# Reading a nanobody interface on a stress-response A/B barrel protein

The nanobody covers a mostly helical surface of its target, a stress-response A/B barrel domain-containing protein from Alphaproteobacteria. Small and nonpolar residues make up much of this patch, alongside a glutamine, a lysine and a glutamate. Every structure and binding effect described here is predicted by computation, not measured.

Target sequence: MIRHIVLLKFKDSVTEADKQSIYQELDALKGHVEGIRAFHAGPNVSVETEMMRGFNDAFWFDFESAAVRDAYLVDPHHQAAGARIVAHTKGGPEGVIVVDLEI

Starting nanobody: QVQLVESGGALVQPGGSLRLSCAASGFAVKDNSMRWYRQAPGKEREWVAGIFFIGGMKSYEDSVKGRFTISRDDARNTVYLQMNSLKPEDTAVYYCAKRSNDPDDPGRLYWGQGTQVTVSS

The two are predicted to dock like this:
């Protein structure tokens, strides 16, 4: 199983409503990509604020396999969500960190 | 060796169009996420547009969405930025960039020399 973790540095202009709309779009991918086991999103609540480096939000998916992760990445609905995310992050892609763990 | 060479910058009137080119060498653009940045006088470089390796996803900064189009030509190993409906606030040096895949230097951006776009009456 792959845990796909995404850390986000949103622009200051991005509202909580904007974030929830983005997360709802991501959660809806369960209807388009078979093998998504879980989705979670929320604020970075670490007390180690200097170590956060401004990445104040995160989400993750649990995928059954690397093949499911690969199908997710090329799915048109994910591509639309991804483009929207990058448009809302500081420095575009610079505001996104991706970590894939095998679990 | 990675090299990026931007061209096509010019002086243009508001409402005009330009097409910027970024000729790449030392890597294949089809295998890499490619980005355009711009830097106005006295400001930080800002991301403008990207075309991403996996799936060819395109994304744009809100201020240029609907006016600018990123594309690539894999056979010429070149990335383009088509800029329409240009405004004075689009005046900047435009840079093509890619992120390093080198495990000894991860996350570093490789930049071209830039090409000047000036939008003025």
């Amino acid at each position: 199983m792959i845990r796909h973790i995404v850390l986000l540095k949103f622009k200051d202009s991005v509202t909580e409503a904007d974030k929830q709309s983005i997360y709802q779009e991501l959660d809806a991918l369960k209807g388009h990509v078979e093998g998504i086991r879980a989705f979670h999103a929320g604020p970075n609540v670490s007390v180690e604020t200097e170590m956060m480096r401004g990445f104040n939000d995160a989400f993750w998916f649990d995928f059954e396999s690397a093949a499911v992760r690969d199908a997710y990445l090329v799915d048109p609905h994910h591509q639309a969500a991804g483009a929207r995310i990058v448009a809302h992050t500081k420095g575009g892609p610079e505001g996104v960190i991706v970590v894939d763990l095998e679990i | 060796q990675v090299q990026l060479v931007e061209s096509g910058g010019a002086l243009v009137q508001p409402g005009g169009s330009l097409r910027l080119s970024c000729a790449a060498s030392g890597f294949a653009v089809k295998d890499n996420s490619m980005r355009w940045y711009r830097q106005a006088p006295g400001k930080e470089r800002e991301w403008v547009a990207g075309i991403f390796f996996i799936g060819g996803m395109k994304s744009y900064e809100d201020s240029v969405k609907g006016r600018f189009t990123i594309s690539r030509d894999d056979a010429r190993n070149t990335v383009y930025l088509q800029m329409n409906s240009l405004k004075p606030e689009d005046t900047a040096v435009y840079y093509c960039a890619k992120r390093s895949n080198d495990p000894d230097d991860p996350g570093r951006l490789y930049w071209g020399q830039g090409t000047q776009v000036t939008v003025s009456s």

Numbering is sequential along each chain and follows no antibody scheme. In the binder's CDR2 loop, F52 rests on target P93, I54 on L73, and M57 on Q79, G82 and A83, while G55 and S59 hydrogen-bond to Q79 and A83, respectively. Binder W47 covers target V86 and G91 to P93, and binder R35 also meets P93. Target E94 takes a hydrogen bond from Y37 and a salt bridge from R99, and target K11 pairs with binder E61.

Each design is made from the best one so far, called the reference, and compared with it. All mutations are in the binder.

## M57Q

M57 lies against target Q79, G82 and A83. Can glutamine, similar in length but polar, take its place?

Prediction: The design ranks far lower, and no reliable bound arrangement emerges. Glycine and alanine leave a shallow surface on the target helix, which probably suits methionine better than an amide needing hydrogen-bond partners.

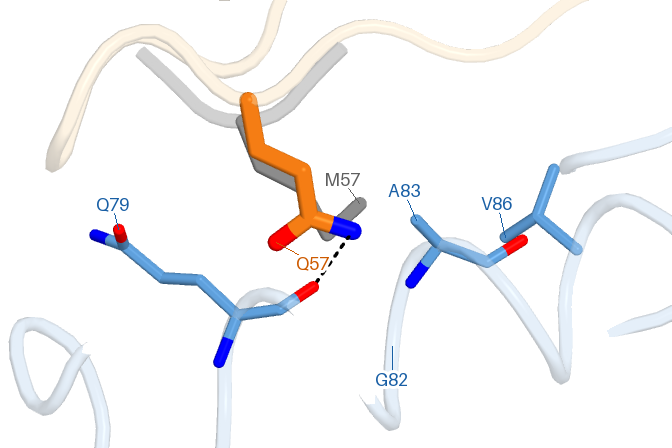
M57Q, with the old side chain in gray, the new one in orange, and target Q79, G82, A83 and V86 in blue. These views use one predicted model apiece and draw its polar contacts as dashes; the text counts only contacts that most of the models share.

## S33D

S33, in CDR1, has no lasting contact with the target. What does a negative charge do here?

Prediction: Computed binding goes up, and S33D joins the reference. D33 makes no steady contact either, but binder F52 now reaches target V86. The benefit may be indirect, through the way the loops sit.

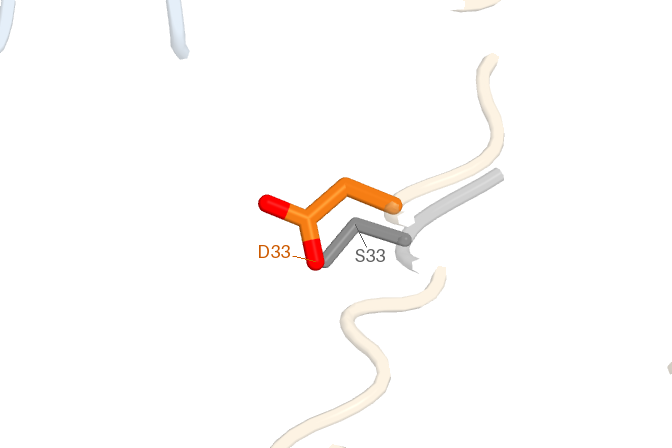
The S33D site in close-up.

## K58A

K58, in CDR2, only grazes target A83. What happens when it is trimmed to alanine?

Prediction: The modelled interaction gets much weaker, and the binder cannot be placed with confidence. So slight a contact hardly explains this. The side chain may instead support the stretch of binder carrying M57 and S59.

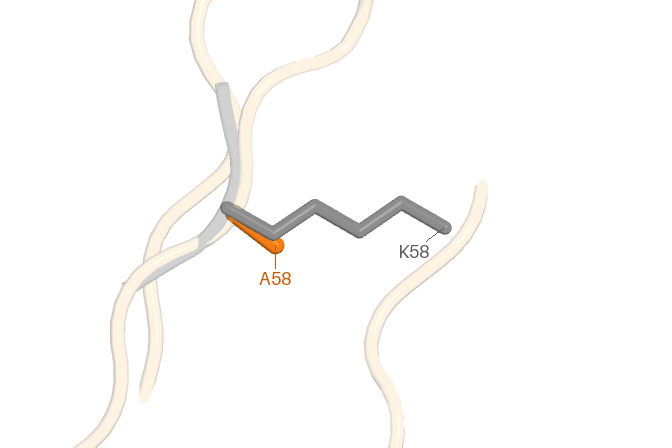
K58A, overlaid on the reference pose.

## K58I

The same lysine, at the fringe of target A83, becomes isoleucine. How does a branched, uncharged side chain fare?

Prediction: The design ranks about level, so the reference keeps K58. I58 still grazes A83, although binder F52 leaves target V86. The positive charge appears dispensable, which suggests that alanine's problem is lost bulk.

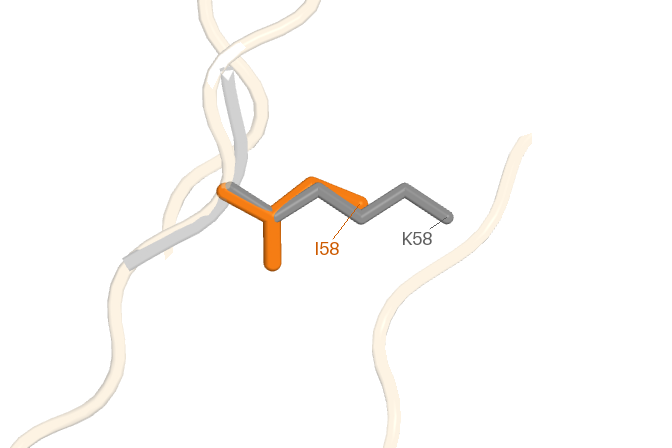
The K58I site in close-up.

## M57L

Leucine is nonpolar and close to methionine in size. Can it stand in for M57 against target Q79, G82 and A83?

Prediction: Computed binding drops steeply, leaving no dependable model of the complex. Being hydrophobic is apparently not enough. Leucine's fork may be unable to lie along the helix as a flexible, unbranched chain can.

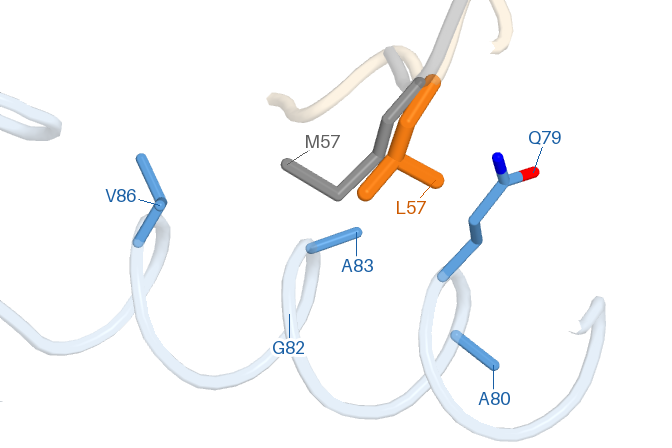
M57L on the reference pose, with target Q79, A80, G82, A83 and V86.

## M57N

What if a short, polar asparagine replaces the methionine facing target Q79, G82 and A83?

Prediction: This mutation is expected to hurt badly, and the binder's placement becomes uncertain. Asparagine gives up both reach and nonpolar surface, which probably leaves the helix poorly covered.

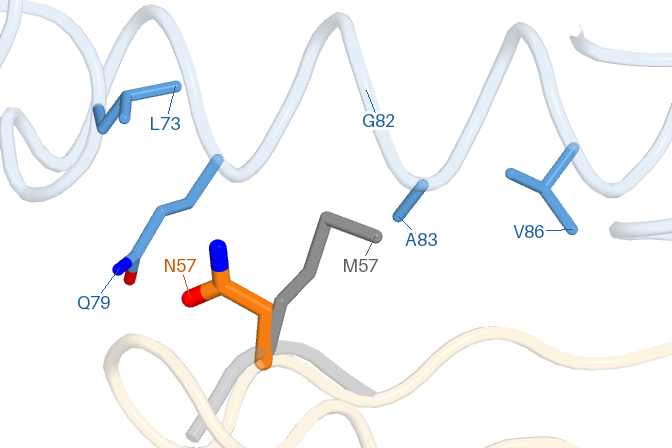
M57N on the reference pose, with target L73, Q79, G82, A83 and V86.

## I54L

I54, in CDR2, touches target L73. Does it matter if the branch moves one carbon outward, as in leucine?

Prediction: The design ranks lower. L54 touches both L73 and V74, but the salt bridges that binder R35 and R99 make to target E94 in the reference are gone. The added local contact may come at the price of shifting the binder.

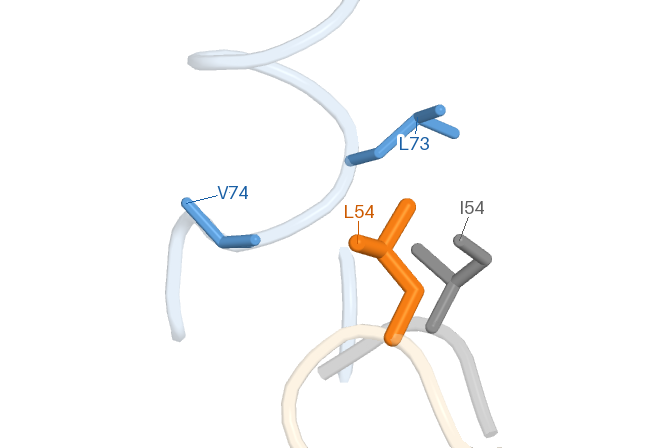
I54L beside target L73 and V74.

## S59M

S59 hydrogen-bonds to the backbone of target A83 and sits against A83 and V86. How does a longer, nonpolar methionine compare?

Prediction: The modelled interaction gets weaker. M59 keeps only the V86 contact, binder F52 loses V86, and both salt bridges to target E94 disappear. Methionine cannot replace the hydroxyl's hydrogen bond, and its bulk may push the surfaces apart.

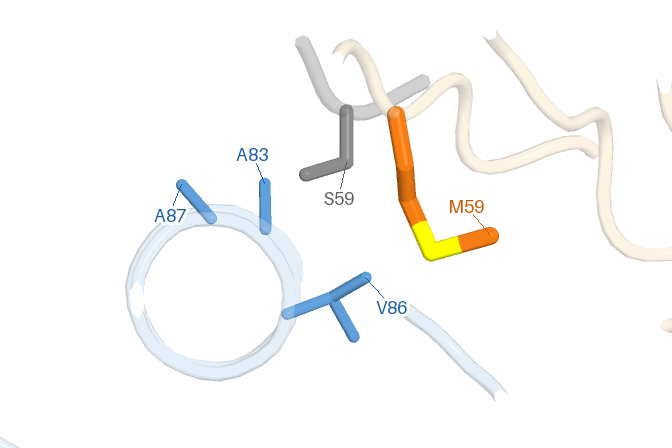
S59M beside target A83, V86 and A87.

## G55Y

G55 uses its backbone to hydrogen-bond with target Q79. What comes of adding a tyrosine ring to this part of CDR2?

Prediction: Computed binding goes down. Y55 reaches target L73, but the bond to Q79 is lost, as is the contact between binder F52 and target V86. Glycine probably permits a backbone shape or close approach that tyrosine does not.

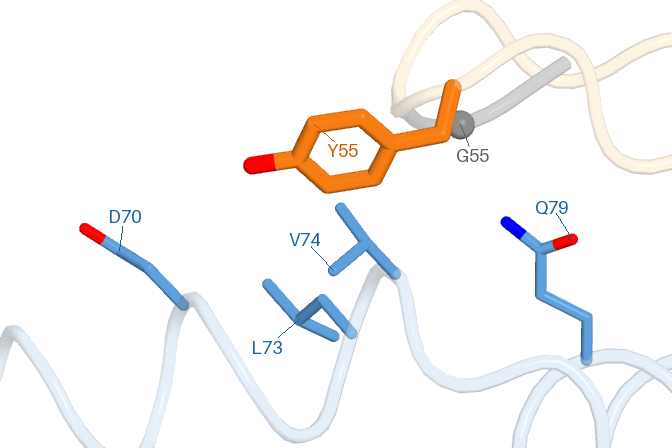
G55Y with target D70, L73, V74 and Q79.

## A28T and M34V

Neither A28 nor M34, both in CDR1, is in steady contact with the target. What do threonine and valine do in their places?

Prediction: The ranking is essentially unchanged, and the pair is not adopted. Neither new residue engages the target. Binder F52 slips off target V86, as with K58I, so that contact alone seems not to decide the ranking.

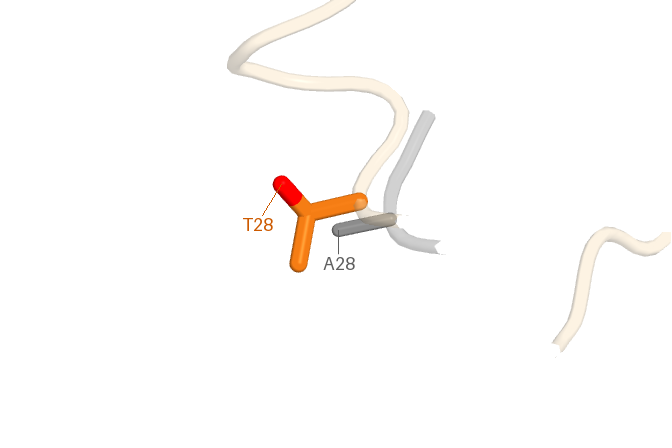
The A28T site in close-up.

## F52N and S59Y

F52 covers target V86 and P93, while S59 bonds to the A83 backbone and touches A83 and V86. What if position 52 gives up a ring and position 59 gains one?

Prediction: Together they are expected to hurt. N52 has no stable contact, Y59 touches only V86, and binder M57 loses target A83. Lost nonpolar packing and the missing hydrogen bond could each contribute.

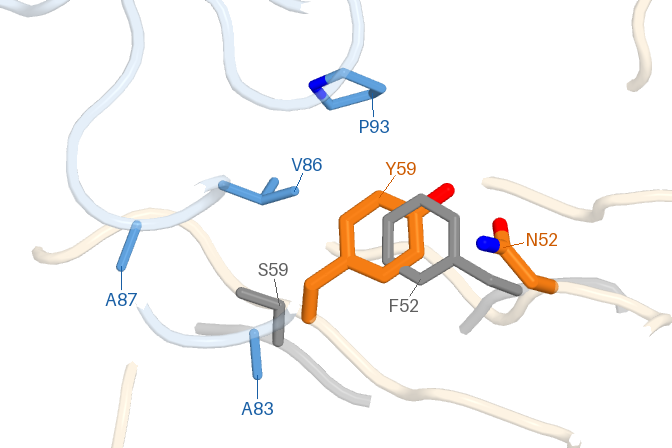
F52N and S59Y with target A83, V86, A87 and P93.

## G55W and M57I

G55 bonds to target Q79, and M57 lies over Q79, G82 and A83. How does this helix receive tryptophan and isoleucine?

Prediction: The design ranks far lower and yields no trustworthy pose. Added bulk at 55 and branching at 57 both resemble earlier setbacks, but their shares cannot be separated.

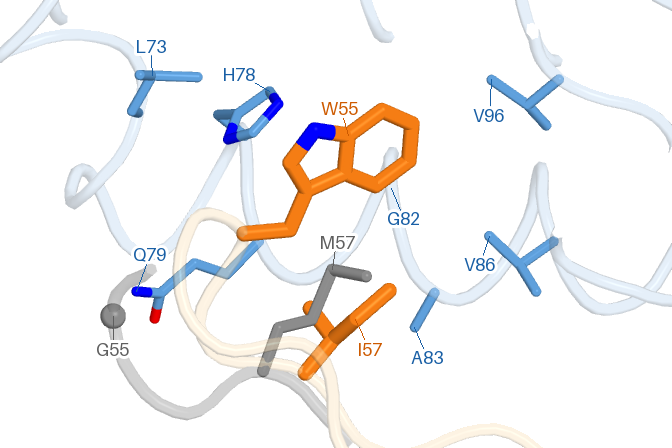
G55W and M57I amid target residues including L73, Q79, G82 and A83.

## I54P

I54 leans on target L73. What follows when proline, whose ring restricts the backbone, replaces it?

Prediction: The modelled interaction gets stronger, and I54P joins S33D in the reference. P54 touches L73 and V74, and binder D62 gains a salt bridge to target K11. Leucine also reaches V74, so the likelier advantage is a compact, stiffer turn that does so without sacrificing the E94 bridges.

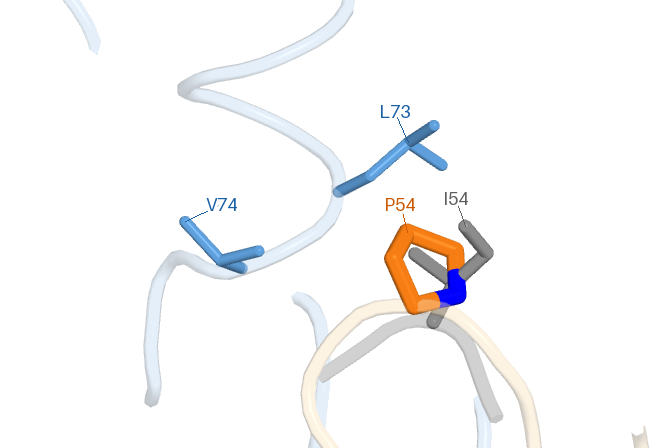
I54P beside target L73 and V74.

## F52L and S59T

F52 rests on target V86 and P93. S59 touches A83 and V86, and in this reference bonds to the backbones of A83 and A87. Can chemically related residues do these jobs?

Prediction: Computed affinity falls sharply. L52 makes no steady contact, T59 keeps the packing without the hydrogen bonds, and binder P54 loses target V74. Leucine may lack reach and threonine's methyl may misalign its hydroxyl, though neither is tested alone.

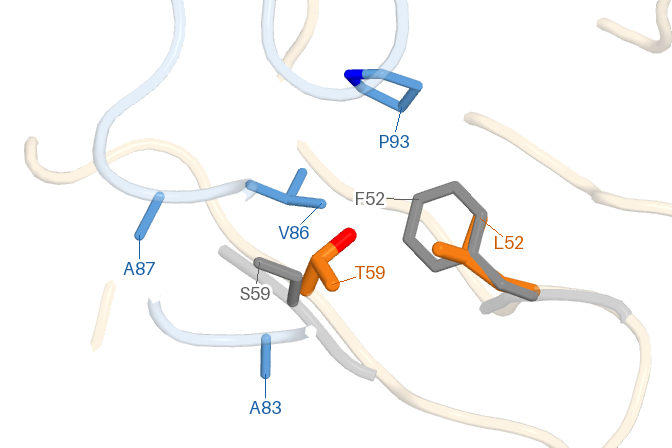
F52L and S59T with target A83, V86, A87 and P93.

## M34V and L109I

M34 has no stable target contact, and L109, in CDR3, just brushes target E94. What do two beta-branched replacements bring?

Prediction: The design ranks higher, and both mutations enter the reference. Neither new residue steadily touches the target, so the contacts do not explain the gain. M34V's earlier appearance has a different partner and background, so neither mutation can be credited alone.

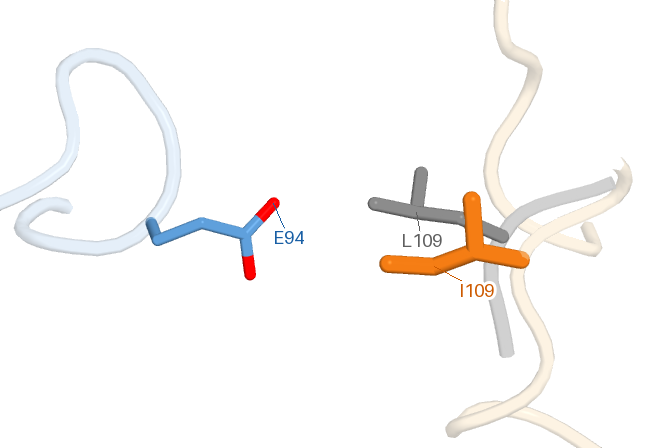
L109I near target E94.

## K58W

K58 still makes only glancing contact with target A83. What does a large aromatic side chain do here?

Prediction: Computed binding goes far down. W58 touches A83 just as lightly, while binder R35 and R99 lose their bridges to target E94. Taken with alanine and isoleucine, this suggests that intermediate bulk helps the binder sit properly.

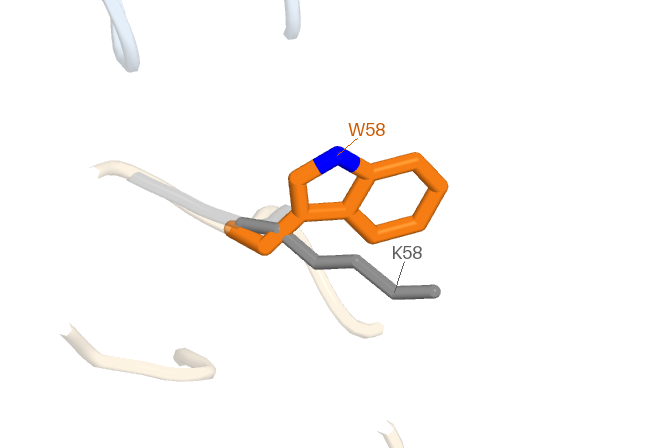
The K58W site in close-up.

## M57N again

M57 continues to cover target Q79, G82 and A83. How does asparagine fare in the updated reference?

Prediction: Once more the modelled interaction is far weaker, with no convincing pose. The gains elsewhere apparently cannot make up for methionine's packing.

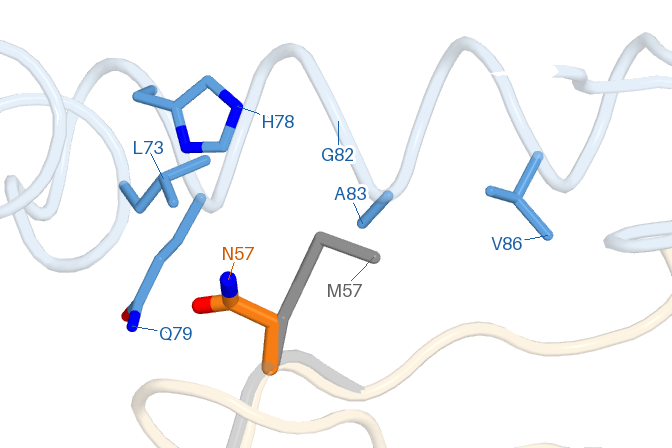
M57N on the reference pose, with target L73, H78, Q79, G82, A83 and V86.

## K58I again

With K58 skimming target A83, what does isoleucine do in this background?

Prediction: Computed binding holds about steady, and K58 stays. I58 keeps the same marginal contact, again suggesting that size matters more here than charge.

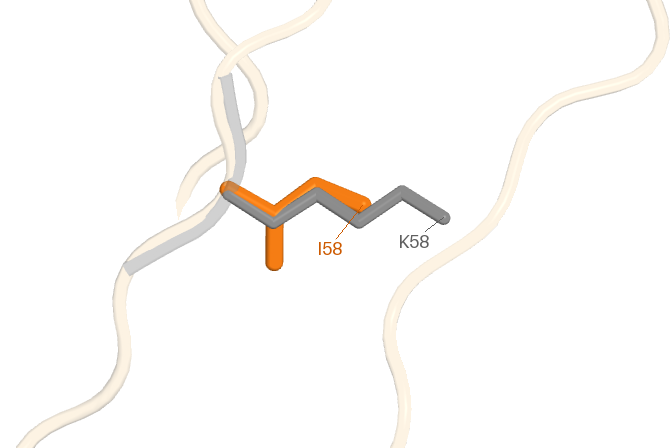
A close view of K58I.

## What the target asks of a binder

The best design carries S33D, M34V, I54P and L109I. It ranks far above the starting nanobody, and its interface is predicted with confidence.

Final nanobody: QVQLVESGGALVQPGGSLRLSCAASGFAVKDNDVRWYRQAPGKEREWVAGIFFPGGMKSYEDSVKGRFTISRDDARNTVYLQMNSLKPEDTAVYYCAKRSNDPDDPGRIYWGQGTQVTVSS

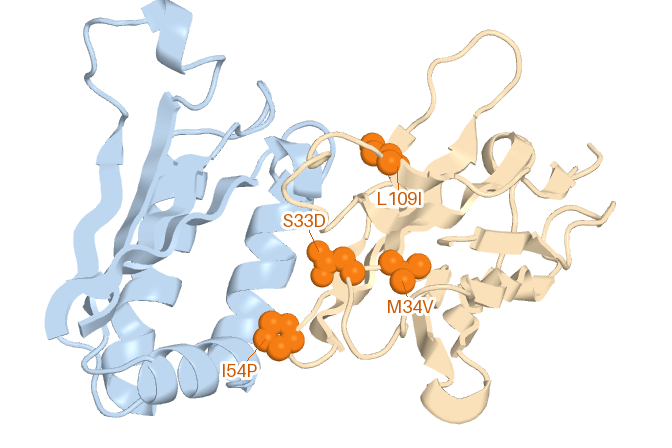
The whole complex, with the target in pale blue, the binder in pale orange, and side chains that differ from the start as orange spheres.

The predictions favor a CDR2 fitted closely to the target's helical surface. They prefer flexible, nonpolar methionine at 57 over target Q79, G82 and A83, glycine at 55 for its backbone bond to Q79, and small serine at 59 for its bond to A83. Proline at 54 suits target L73 and V74. Aromatic W47 and F52 cover target V86 and P93, although W47 is never varied and F52 changes only in pairs.

Around this core, the favored model pairs binder R35 and R99 with target E94, and binder E61 and D62 with target K11. Away from direct contact, it favors D33 and the combination of V34 with I109.

The predictions argue against polar or branched replacements at 57, bulky residues at 55 or 59, and very small or very large ones at 58. They also disfavor gaining a nonpolar contact at the expense of an existing hydrogen bond or the salt bridges to E94.